# Shaping a nanobody against PemK

A serine in a surface loop of the growth inhibitor PemK meets the starting nanobody from two directions, forming hydrogen bonds with both its first and third binding loops, CDR1 and CDR3.

The PemK target sequence: MTVRGDLVTVSLQGDYGKPRPALIIQSNLLAELESVIVCPITSELRNALFRITIEPDLSNGLQALSQVMADKIATIPRAKIGKTFGRIDDERMRAVERALVLVTGIA

The starting nanobody, or binder: QVQLQESGGGLVQAGGSLRLSCAASGSVFSSWTFGWYRQAPGKQRELVAVISSGRTHYADSVKGRFTISRDNAKNTVYLQMDSLRPEDTAVYYCNAAKDYYSLDAYWGQGTQVTVSS

Co-folded model of the target and the binder:
Amino acid sequence: MTVRGDLVTVSLQGDYGKPRPALIIQSNLLAELESVIVCPITSELRNALFRITIEPDLSNGLQALSQVMADKIATIPRAKIGKTFGRIDDERMRAVERALVLVTGIA
Amino acid sequence: QVQLQESGGGLVQAGGSLRLSCAASGSVFSSWTFGWYRQAPGKQRELVAVISSGRTHYADSVKGRFTISRDNAKNTVYLQMDSLRPEDTAVYYCNAAKDYYSLDAYWGQGTQVTVSS
């Protein structure tokens, strides 16, 4: 079961076969779908408005300073989601949401 | 595979300076992210500074006082700590993570920094 704001491991194309951390951004109202919308997470830092920096802590389970890549939205099969290892805090999630509005051109 | 050894900690008076070193052994590349974290007694480990592909990030509490740097030829990351305060007292840990994978970090054993007033 995945919940918006969860940090999960996923298998993405182009990841050299290794699971990657990702943030669940899909609405909980879409829980019936066999696909899940995510933003991947990286420890390779870049200076960009659509990169949301997350400091590692016990709640989020990250082991290094990381960034959510809001410009790399992906839809993946639910079967490619591995474990849930943490959650994003509300402040950082609001920052991700603002970045998603920007990168999708809604506002 | 990768081992990290911190050094340079010690006792220093407030206002003083220390330079911490984190020597990495094993196969380490310039694309890896290195960080300094600290843990004071009774508190959670907190971020201090990170260096990734030449980019740096600092916790607000240390900006302007601490500088992280890396010498790729020596596989060593440094933390220059200036204008030290008693609240900087902690065990300082170095950590290293591969460029893409925030879940596979290596940690050092830590070095004690004590700042007396």
């Amino acid at each position: 079961m995945t919940v918006r704001g969860d940090l999960v491991t996923v298998s993405l194309q182009g990841d050299y076969g290794k699971p990657r951390p990702a943030l669940i951004i899909q609405s909980n109202l879409l829980a019936e779908l066999e696909s899940v919308i995510v933003c991947p997470i990286t420890s390779e830092l870049r200076n960009a408005l659509f990169r949301i920096t997350i400091e590692p802590d016990l709640s989020n389970g990250l082991q290094a300073l990381s960034q959510v890549m809001a410009d790399k939205i992906a839809t993946i099969p639910r079967a490619k989601i591995g474990k849930t290892f943490g959650r994003i805090d509300d402040e950082r999630m609001r920052a991700v949401e603002r970045a998603l509005v920007l990168v999708t051109g809604i506002a | 595979q990768v081992q990290l050894q911190e050094s340079g900690g010690g006792l220093v008076q407030a206002g003083g300076s220390l330079r911490l070193s984190c020597a990495a052994s094993g196969s380490v590349f310039s694309s890896w992210t290195f960080g300094w974290y600290r843990q004071a007694p009774g508190k959670q480990r907190e971020l201090v500074a990170v260096i990734s592909s030449g980019r740096t990030h600092y916790a607000d509490s240390v900006k302007g006082r601490f500088t992280i740097s890396r010498d790729n030829a020596k596989n060593t990351v440094y933390l220059q700590m200036d204008s030290l305060r008693p609240e900087d007292t902690a065990v300082y840990y170095c950590n290293a993570a591969k460029d893409y994978y925030s879940l596979d970090a290596y940690w050092g054993q830590g070095t004690q920094v004590t700042v007396s007033s």

Every complex described here is a computer model, and every binding outcome is a prediction drawn from such models, not a measurement. Residues are numbered sequentially along each chain, without an antibody numbering scheme.

That serine is the target's S43. Nearby, target L45 meets the binder's CDR2, while target R20, P21 and Q63 meet CDR3. The binder's framework also takes part, resting against target P56, L58 and L65. Each mutant is made from, and compared with, the best design so far, called the incumbent.

## N to Y at position 95, Y to D at position 100

What happens when CDR3 gains a tyrosine in one place and trades one for aspartate in another? The mutant comes out behind in the prediction and is dropped. In the incumbent, binder N95 hydrogen-bonds to the backbone of target Q63, and binder Y100 lies against target R20. The mutant cannot be placed reliably on the target, so its contacts are unknown. Tyrosine may be too long to reproduce the asparagine's bond, but the pair does not separate the two effects.

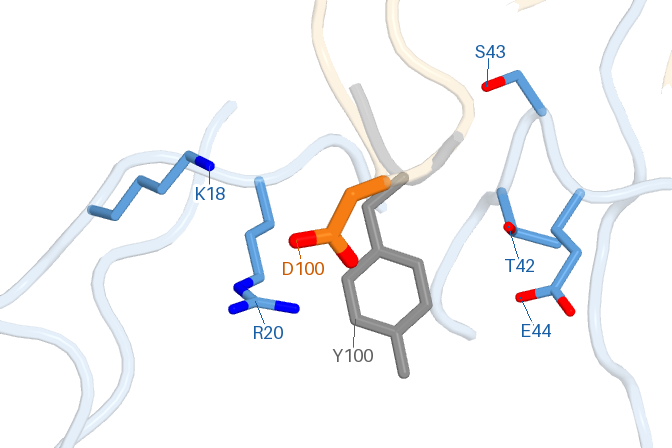
Y to D at position 100 near target K18, R20 and S43, with the old side chain gray, the new one orange and the target's residues blue. In every panel, a dashed line is a polar contact in that particular model; the description keeps to bonds found in a majority of the models.

## S to F at position 52, A to G at position 105

How does a larger residue in CDR2 combine with a smaller one in CDR3? The pair is predicted to be harmful, and the incumbent stays. Binder S52 touches target L45 and hydrogen-bonds to its backbone, while binder A105 rests on target Q63. Phenylalanine lacks the hydroxyl and glycine lacks the methyl group. Either loss could matter, and the mutant's binding position is too uncertain to say which.

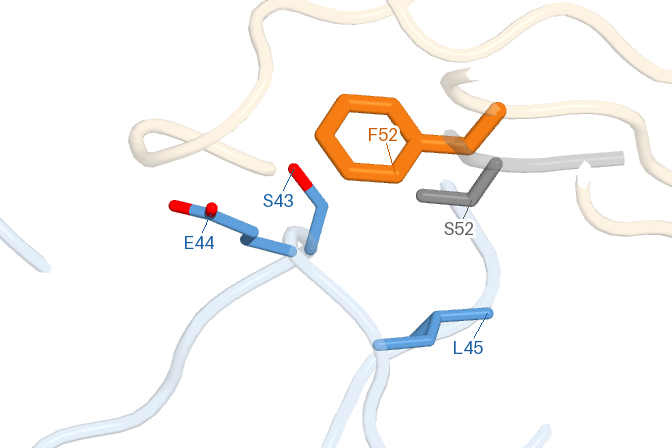
S to F at position 52, beside target S43, E44 and L45.

## S to F at position 102

What does phenylalanine do in the middle of CDR3? In the prediction it falls behind the incumbent. Binder S102 only grazes target P21 and Q63, and the model finds no dependable arrangement for the mutant. A lightly touching residue does not necessarily have room beside it, and the ring may simply not fit.

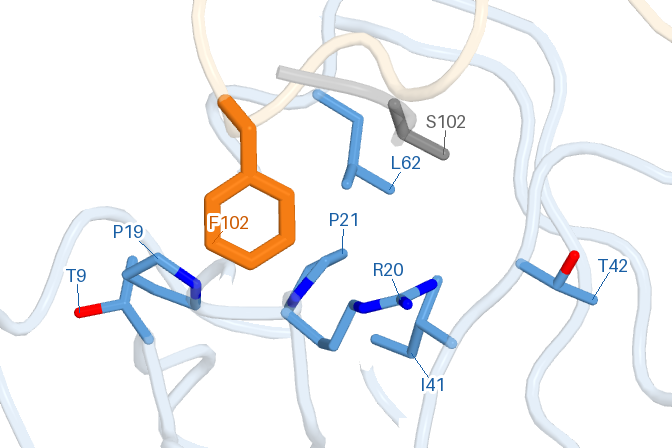
S to F at position 102, with the mutant laid onto the earlier design's pose near target P21, T42 and L62.

## S to N at position 52, L to F at position 103

What about modest enlargements in CDR2 and CDR3 that each keep their chemical character? Together they are predicted to be harmful and are discarded. Binder S52 bonds to the backbone of target L45, and binder L103 fills a nonpolar patch on target P21 and F85. Both replacements have plausible chemistry but different shapes. With no trustworthy complex for the mutant, neither can be singled out.

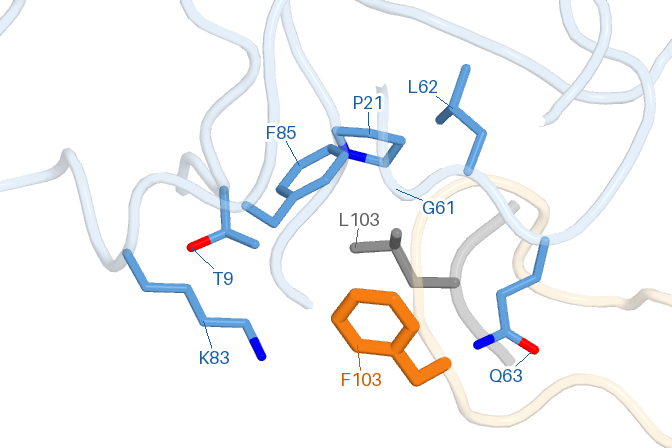
L to F at position 103, with the mutant laid onto the earlier design's pose near target P21, L62 and F85.

## S to R at position 52

How does a long, positive side chain fare at this CDR2 position? It comes out behind in the prediction, and serine stays. Again the mutant has no well-defined place on the target, but this time the substitution stands alone. Arginine can donate hydrogen bonds, yet it probably reaches too far to replace the serine's short link to the backbone of target L45.

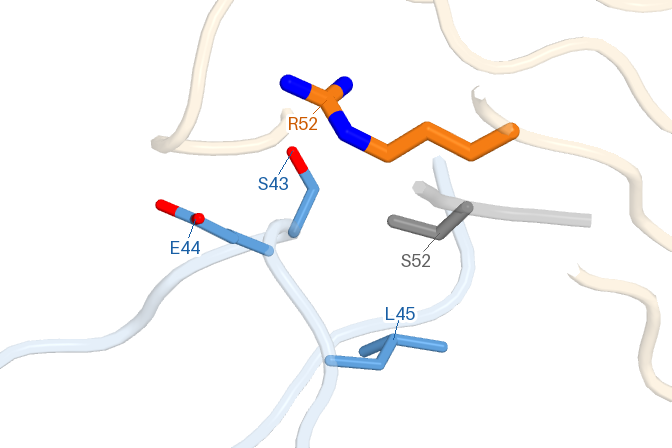
S to R at position 52, beside target S43, E44 and L45.

## R to I at position 55

What follows when a CDR2 arginine becomes a branched, nonpolar residue? The substitution is predicted to be helpful, and this mutant becomes the incumbent. Binder R55 lies against target R46, another positive residue. I55 keeps that contact and also reaches target L45 and N47. The likely benefit is nonpolar contact with the leucine, perhaps along with relief from charge repulsion.

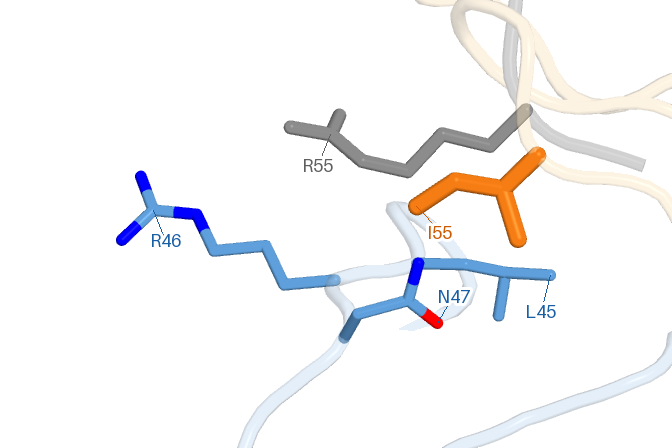
R to I at position 55, facing target L45, R46 and N47.

## Y to W at position 100

Does the size of this CDR3 ring matter? The substitution is predicted to be harmless but brings no gain, so tyrosine stays. In the incumbent, binder Y100 only brushes target R20, S43 and their neighbors. W100 settles against R20 and forms a backbone-to-backbone hydrogen bond with S43. These firmer contacts do not explain the unchanged result.

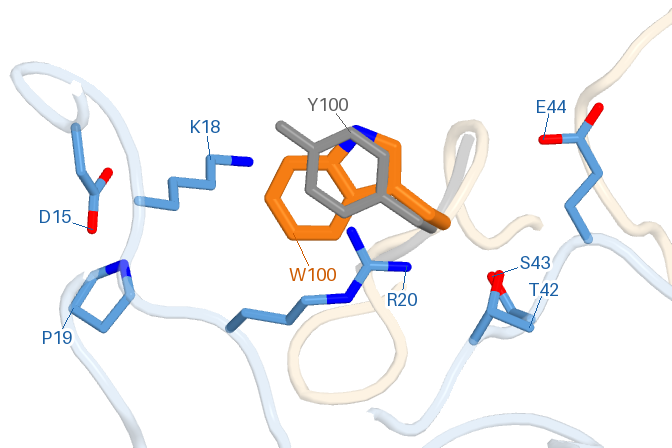
Y to W at position 100, near target R20, S43 and E44.

## S to P at position 102

What does proline do in the middle of CDR3? The mutant comes out ahead in the prediction and takes over as the incumbent. Here binder S102 hydrogen-bonds to target S66 and, backbone to backbone, to Q63. P102 gives up the first bond, keeps the second, and nestles against target P21, L62 and S66.

Elsewhere, binder S52 and Y100 gain hydrogen bonds to target S43, while binder Y37 loses its bond to target L65 and binder I55 leaves target R46. Proline may fill a space too small for phenylalanine while also steadying the loop.

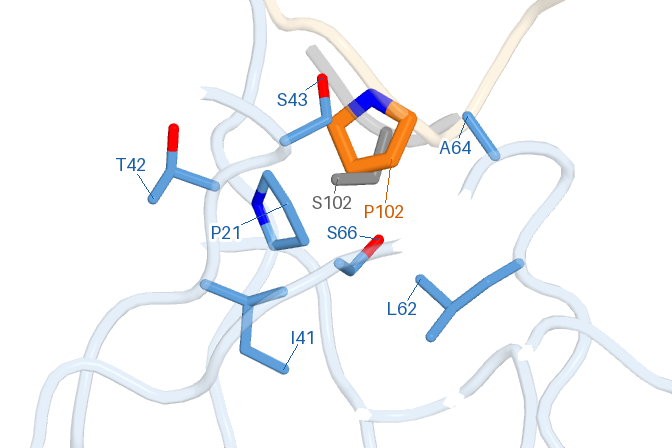
S to P at position 102, among target P21, L62, A64 and S66.

## Y to N at position 100, P to Y at position 102

How does CDR3 respond when its tyrosine at 100 becomes asparagine and a new tyrosine appears at 102? The prediction puts this mutant behind, and it is set aside. Binder N100 touches target R20 instead of S43 and E44. Binder Y102 keeps target P21 but loses L62, S66 and the backbone bond to Q63, and binder N95 also lets go of Q63. Both substitutions may contribute, though the result fits the idea that position 102 has little room for an aromatic ring.

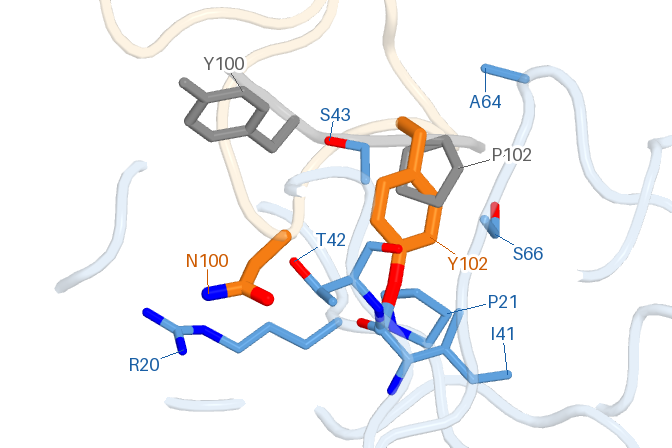
P to Y at position 102 and Y to N at position 100, near target R20, P21, S43 and S66.

## T to S at position 33, H to Y at position 57

What comes of trimming a CDR1 side chain while enlarging a CDR2 ring? The pair is predicted to be helpful, and both substitutions are carried forward. Binder T33 hydrogen-bonds to the backbone of target S43, which S33 only grazes. Binder Y57 keeps the histidine's hydrogen bond to target E55 and its contact with L65, and now also lies across T53 and E55.

Binder S53 gains a bond to the backbone of target L45, while binder P102 leaves target S66. The tyrosine's broader coverage is a plausible cause of the gain, but neither substitution is tested alone.

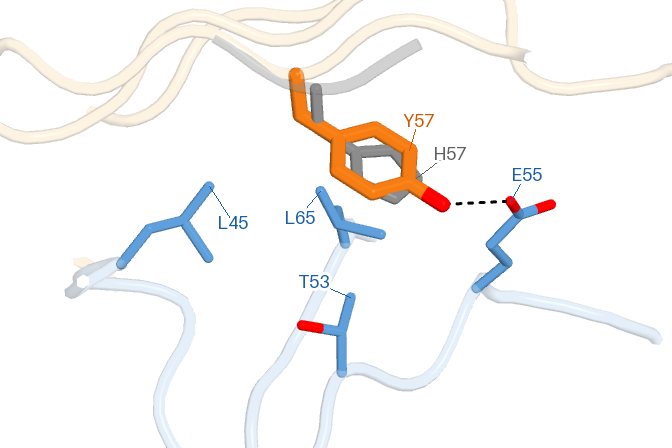
H to Y at position 57, facing target T53, E55 and L65.

## F to M at position 34, A to P at position 105

What is the effect of a methionine in CDR1 together with another proline in CDR3? This mutant comes out ahead in the prediction and is the new incumbent. Binder position 34 has no lasting target contact with either residue. Binder P105 stays against target Q63 but loses the backbone hydrogen bond made by alanine.

Meanwhile, binder S33 engages target S43 and binder L47 touches target E55, although the bond from binder S53 disappears. Proline may help hold the loop in shape, and an indirect effect of methionine is also possible.

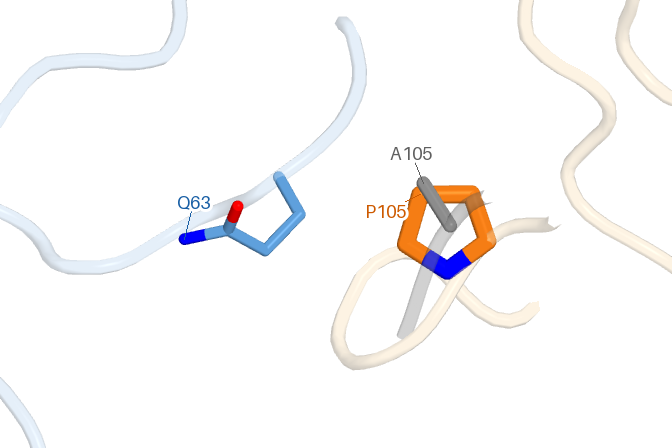
A to P at position 105, beside target Q63.

## S to I at position 52

How does isoleucine fare in place of this CDR2 serine? It is predicted to be harmful and is not kept. Binder S52 now hydrogen-bonds to the backbones of target S43 and L45. I52 still touches L45 but has no hydroxyl for those bonds. Binder S33 also loses target S43, and binder I55 loses target N47, despite some new CDR3 contacts. Every mutant that replaces this serine has fallen behind, which suggests that both its small size and its hydroxyl matter.

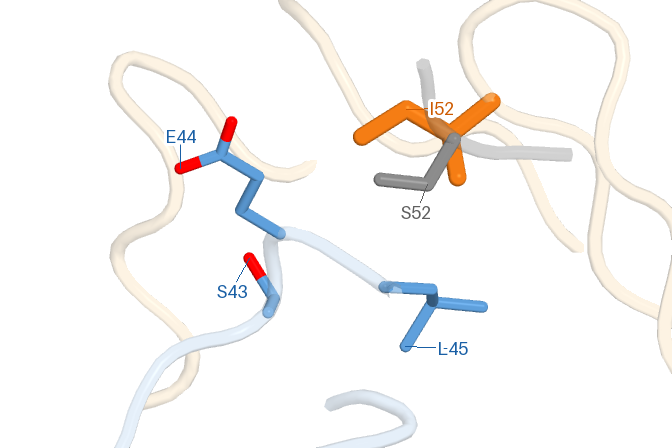
S to I at position 52, beside target S43, E44 and L45.

## K to D at position 98, Y to D at position 100

What do two more aspartates do to CDR3? The prediction is about level, so the incumbent remains. Binder K98 has no persistent contact, whereas D98 bonds through its backbone to target S43. Binder D100 trades the tyrosine's contacts with target S43 and E44 for a salt bridge to R20.

Binder D99 gains bonds to target T42 and S43, but binder S33 and S52 lose theirs to S43, so gains and losses may cancel. This tolerance of D100 also points suspicion at N to Y at position 95 in the first mutant, although the surrounding sequence has since changed.

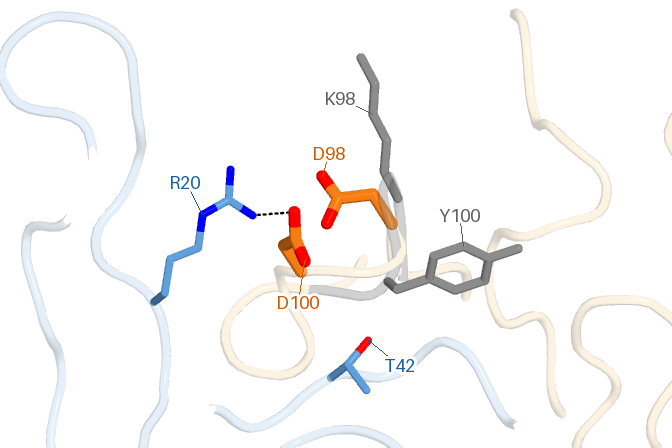
Y to D at position 100 and K to D at position 98, with the old binder laid onto the new pose near target R20 and T42.

## P to S at position 105

What happens with a small polar residue at this late CDR3 position? The mutant comes out behind in the prediction, so proline stays. Binder P105 rests on target Q63, which S105 scarcely reaches. The contacts of binder S33 with target S43 and binder L47 with target E55 vanish as well. These are the ones that arrived with M34 and P105. Since M34 is still present, proline appears to support them, perhaps by setting how the whole binder sits.

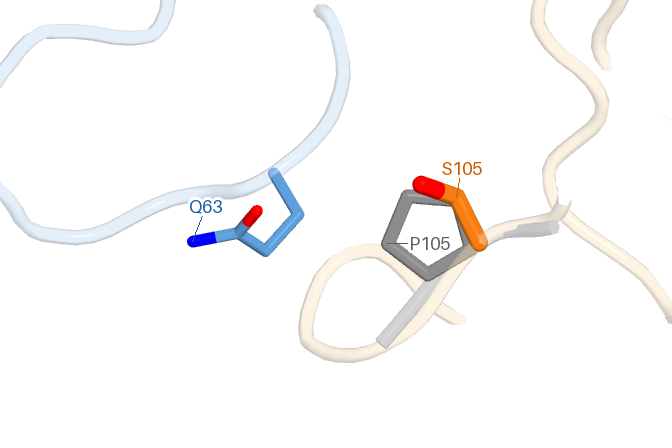
P to S at position 105, beside target Q63.

## K to D at position 98, D to Y at position 99

What if the aspartate shifts one place along CDR3 and a tyrosine takes its old spot? The pair is predicted to be harmless, with no advantage, and is not adopted. Binder D98 again bonds through its backbone to target S43. Where binder D99 only skims target R20, Y99 lies on S43 and E44 and makes backbone bonds to T42 and S43. However, binder S33 and Y100 each lose a bond to S43, and binder Y37 leaves target P56. The contacts seem to be redistributed more than improved.

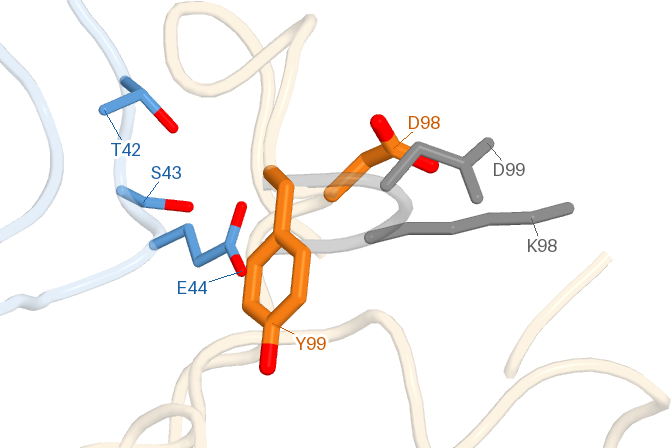
D to Y at position 99 and K to D at position 98, near target T42, S43 and E44.

## F to S at position 29, Y to D at position 100

How does the binder fare with an aromatic ring removed from both CDR1 and CDR3? It draws level in the prediction, leaving the incumbent in place. Binder position 29 makes no sustained target contact before or after. Binder D100 keeps the tyrosine's backbone bonds to target S43 and adds one to R20, but brings its charge close to the negative E44. Its CDR3 neighbors gain contacts, while binder S52 loses its bond to target S43. Position 100 may be tolerant because much of its bonding uses the backbone.

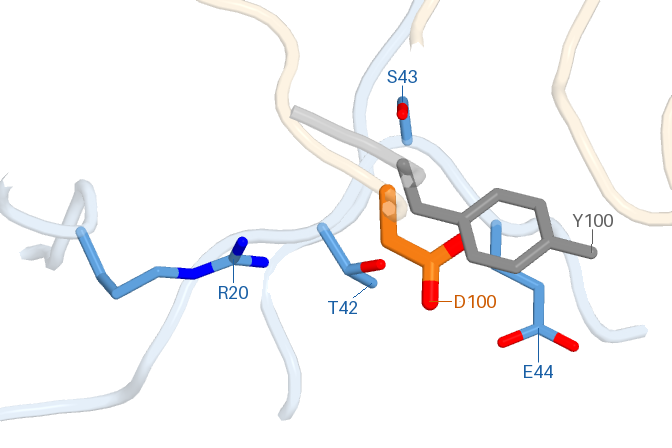
Y to D at position 100, near target R20, S43 and E44.

## I to L at position 55

Does the branching of this CDR2 side chain matter? The prediction shows little difference, and isoleucine stays. Binder I55 touches target L45 and N47, and L55 touches both along with R46. A nonpolar side chain of about this size seems to count for more than its exact shape.

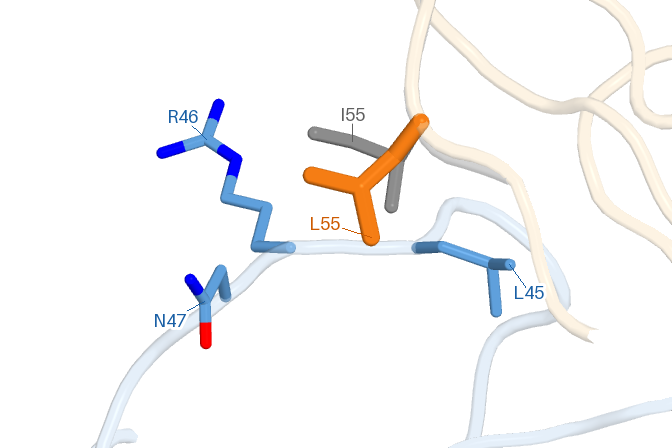
I to L at position 55, facing target L45, R46 and N47.

## The resulting design

The best design overall carries T to S at position 33, F to M at position 34, R to I at position 55, H to Y at position 57, S to P at position 102 and A to P at position 105. It comes out far ahead of the start in the prediction, with a confidently modeled interface.

The final binder sequence: QVQLQESGGGLVQAGGSLRLSCAASGSVFSSWSMGWYRQAPGKQRELVAVISSGITYYADSVKGRFTISRDNAKNTVYLQMDSLRPEDTAVYYCNAAKDYYPLDPYWGQGTQVTVSS

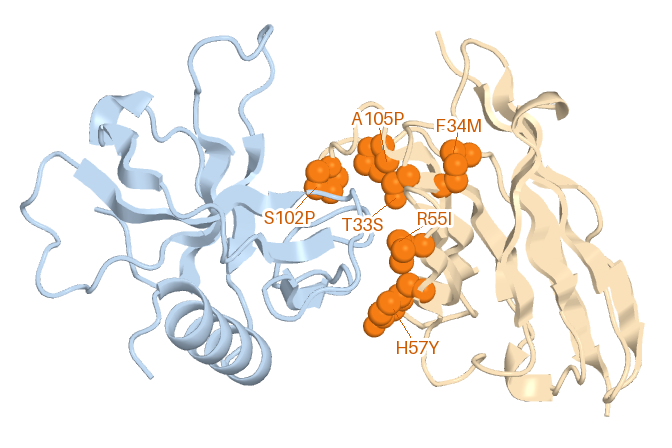
The whole final complex, with the target pale blue, the binder pale orange and the side chains that differ from the start as orange spheres.

## What PemK asks of a binder

At the target's S43 to N47 loop, the predictions favor small hydroxyl side chains that reach the backbone, as binder S33 and especially S52 do. Beside them, they favor isoleucine or leucine at binder position 55 to cover target L45. Binder Y57 suits the surface of target T53, E55 and L65, although it arrives only as part of a pair. Framework residues Y37, Q44, L47 and V50 extend the interface over target P56, L58 and L65, but are never varied.

In CDR3, the predictions favor compact, rigid prolines, at position 102 against target P21 and L62 and at position 105 against target Q63. The final model also has binder N95 bonded to the backbone of target Q63, binder Y101 along target K18 to P21, binder L103 on target P21 and F85, and binder D104 in a salt bridge with target K18. Positions 98 to 100 look more forgiving, and their new contacts bring no predicted gain.

The predictions weigh against larger side chains at position 52, arginine at 55, aromatic rings at 102 and serine at 105. Tyrosine at 95, phenylalanine at 103 and glycine at 105 also call for caution, though each falls behind only in combination with another substitution.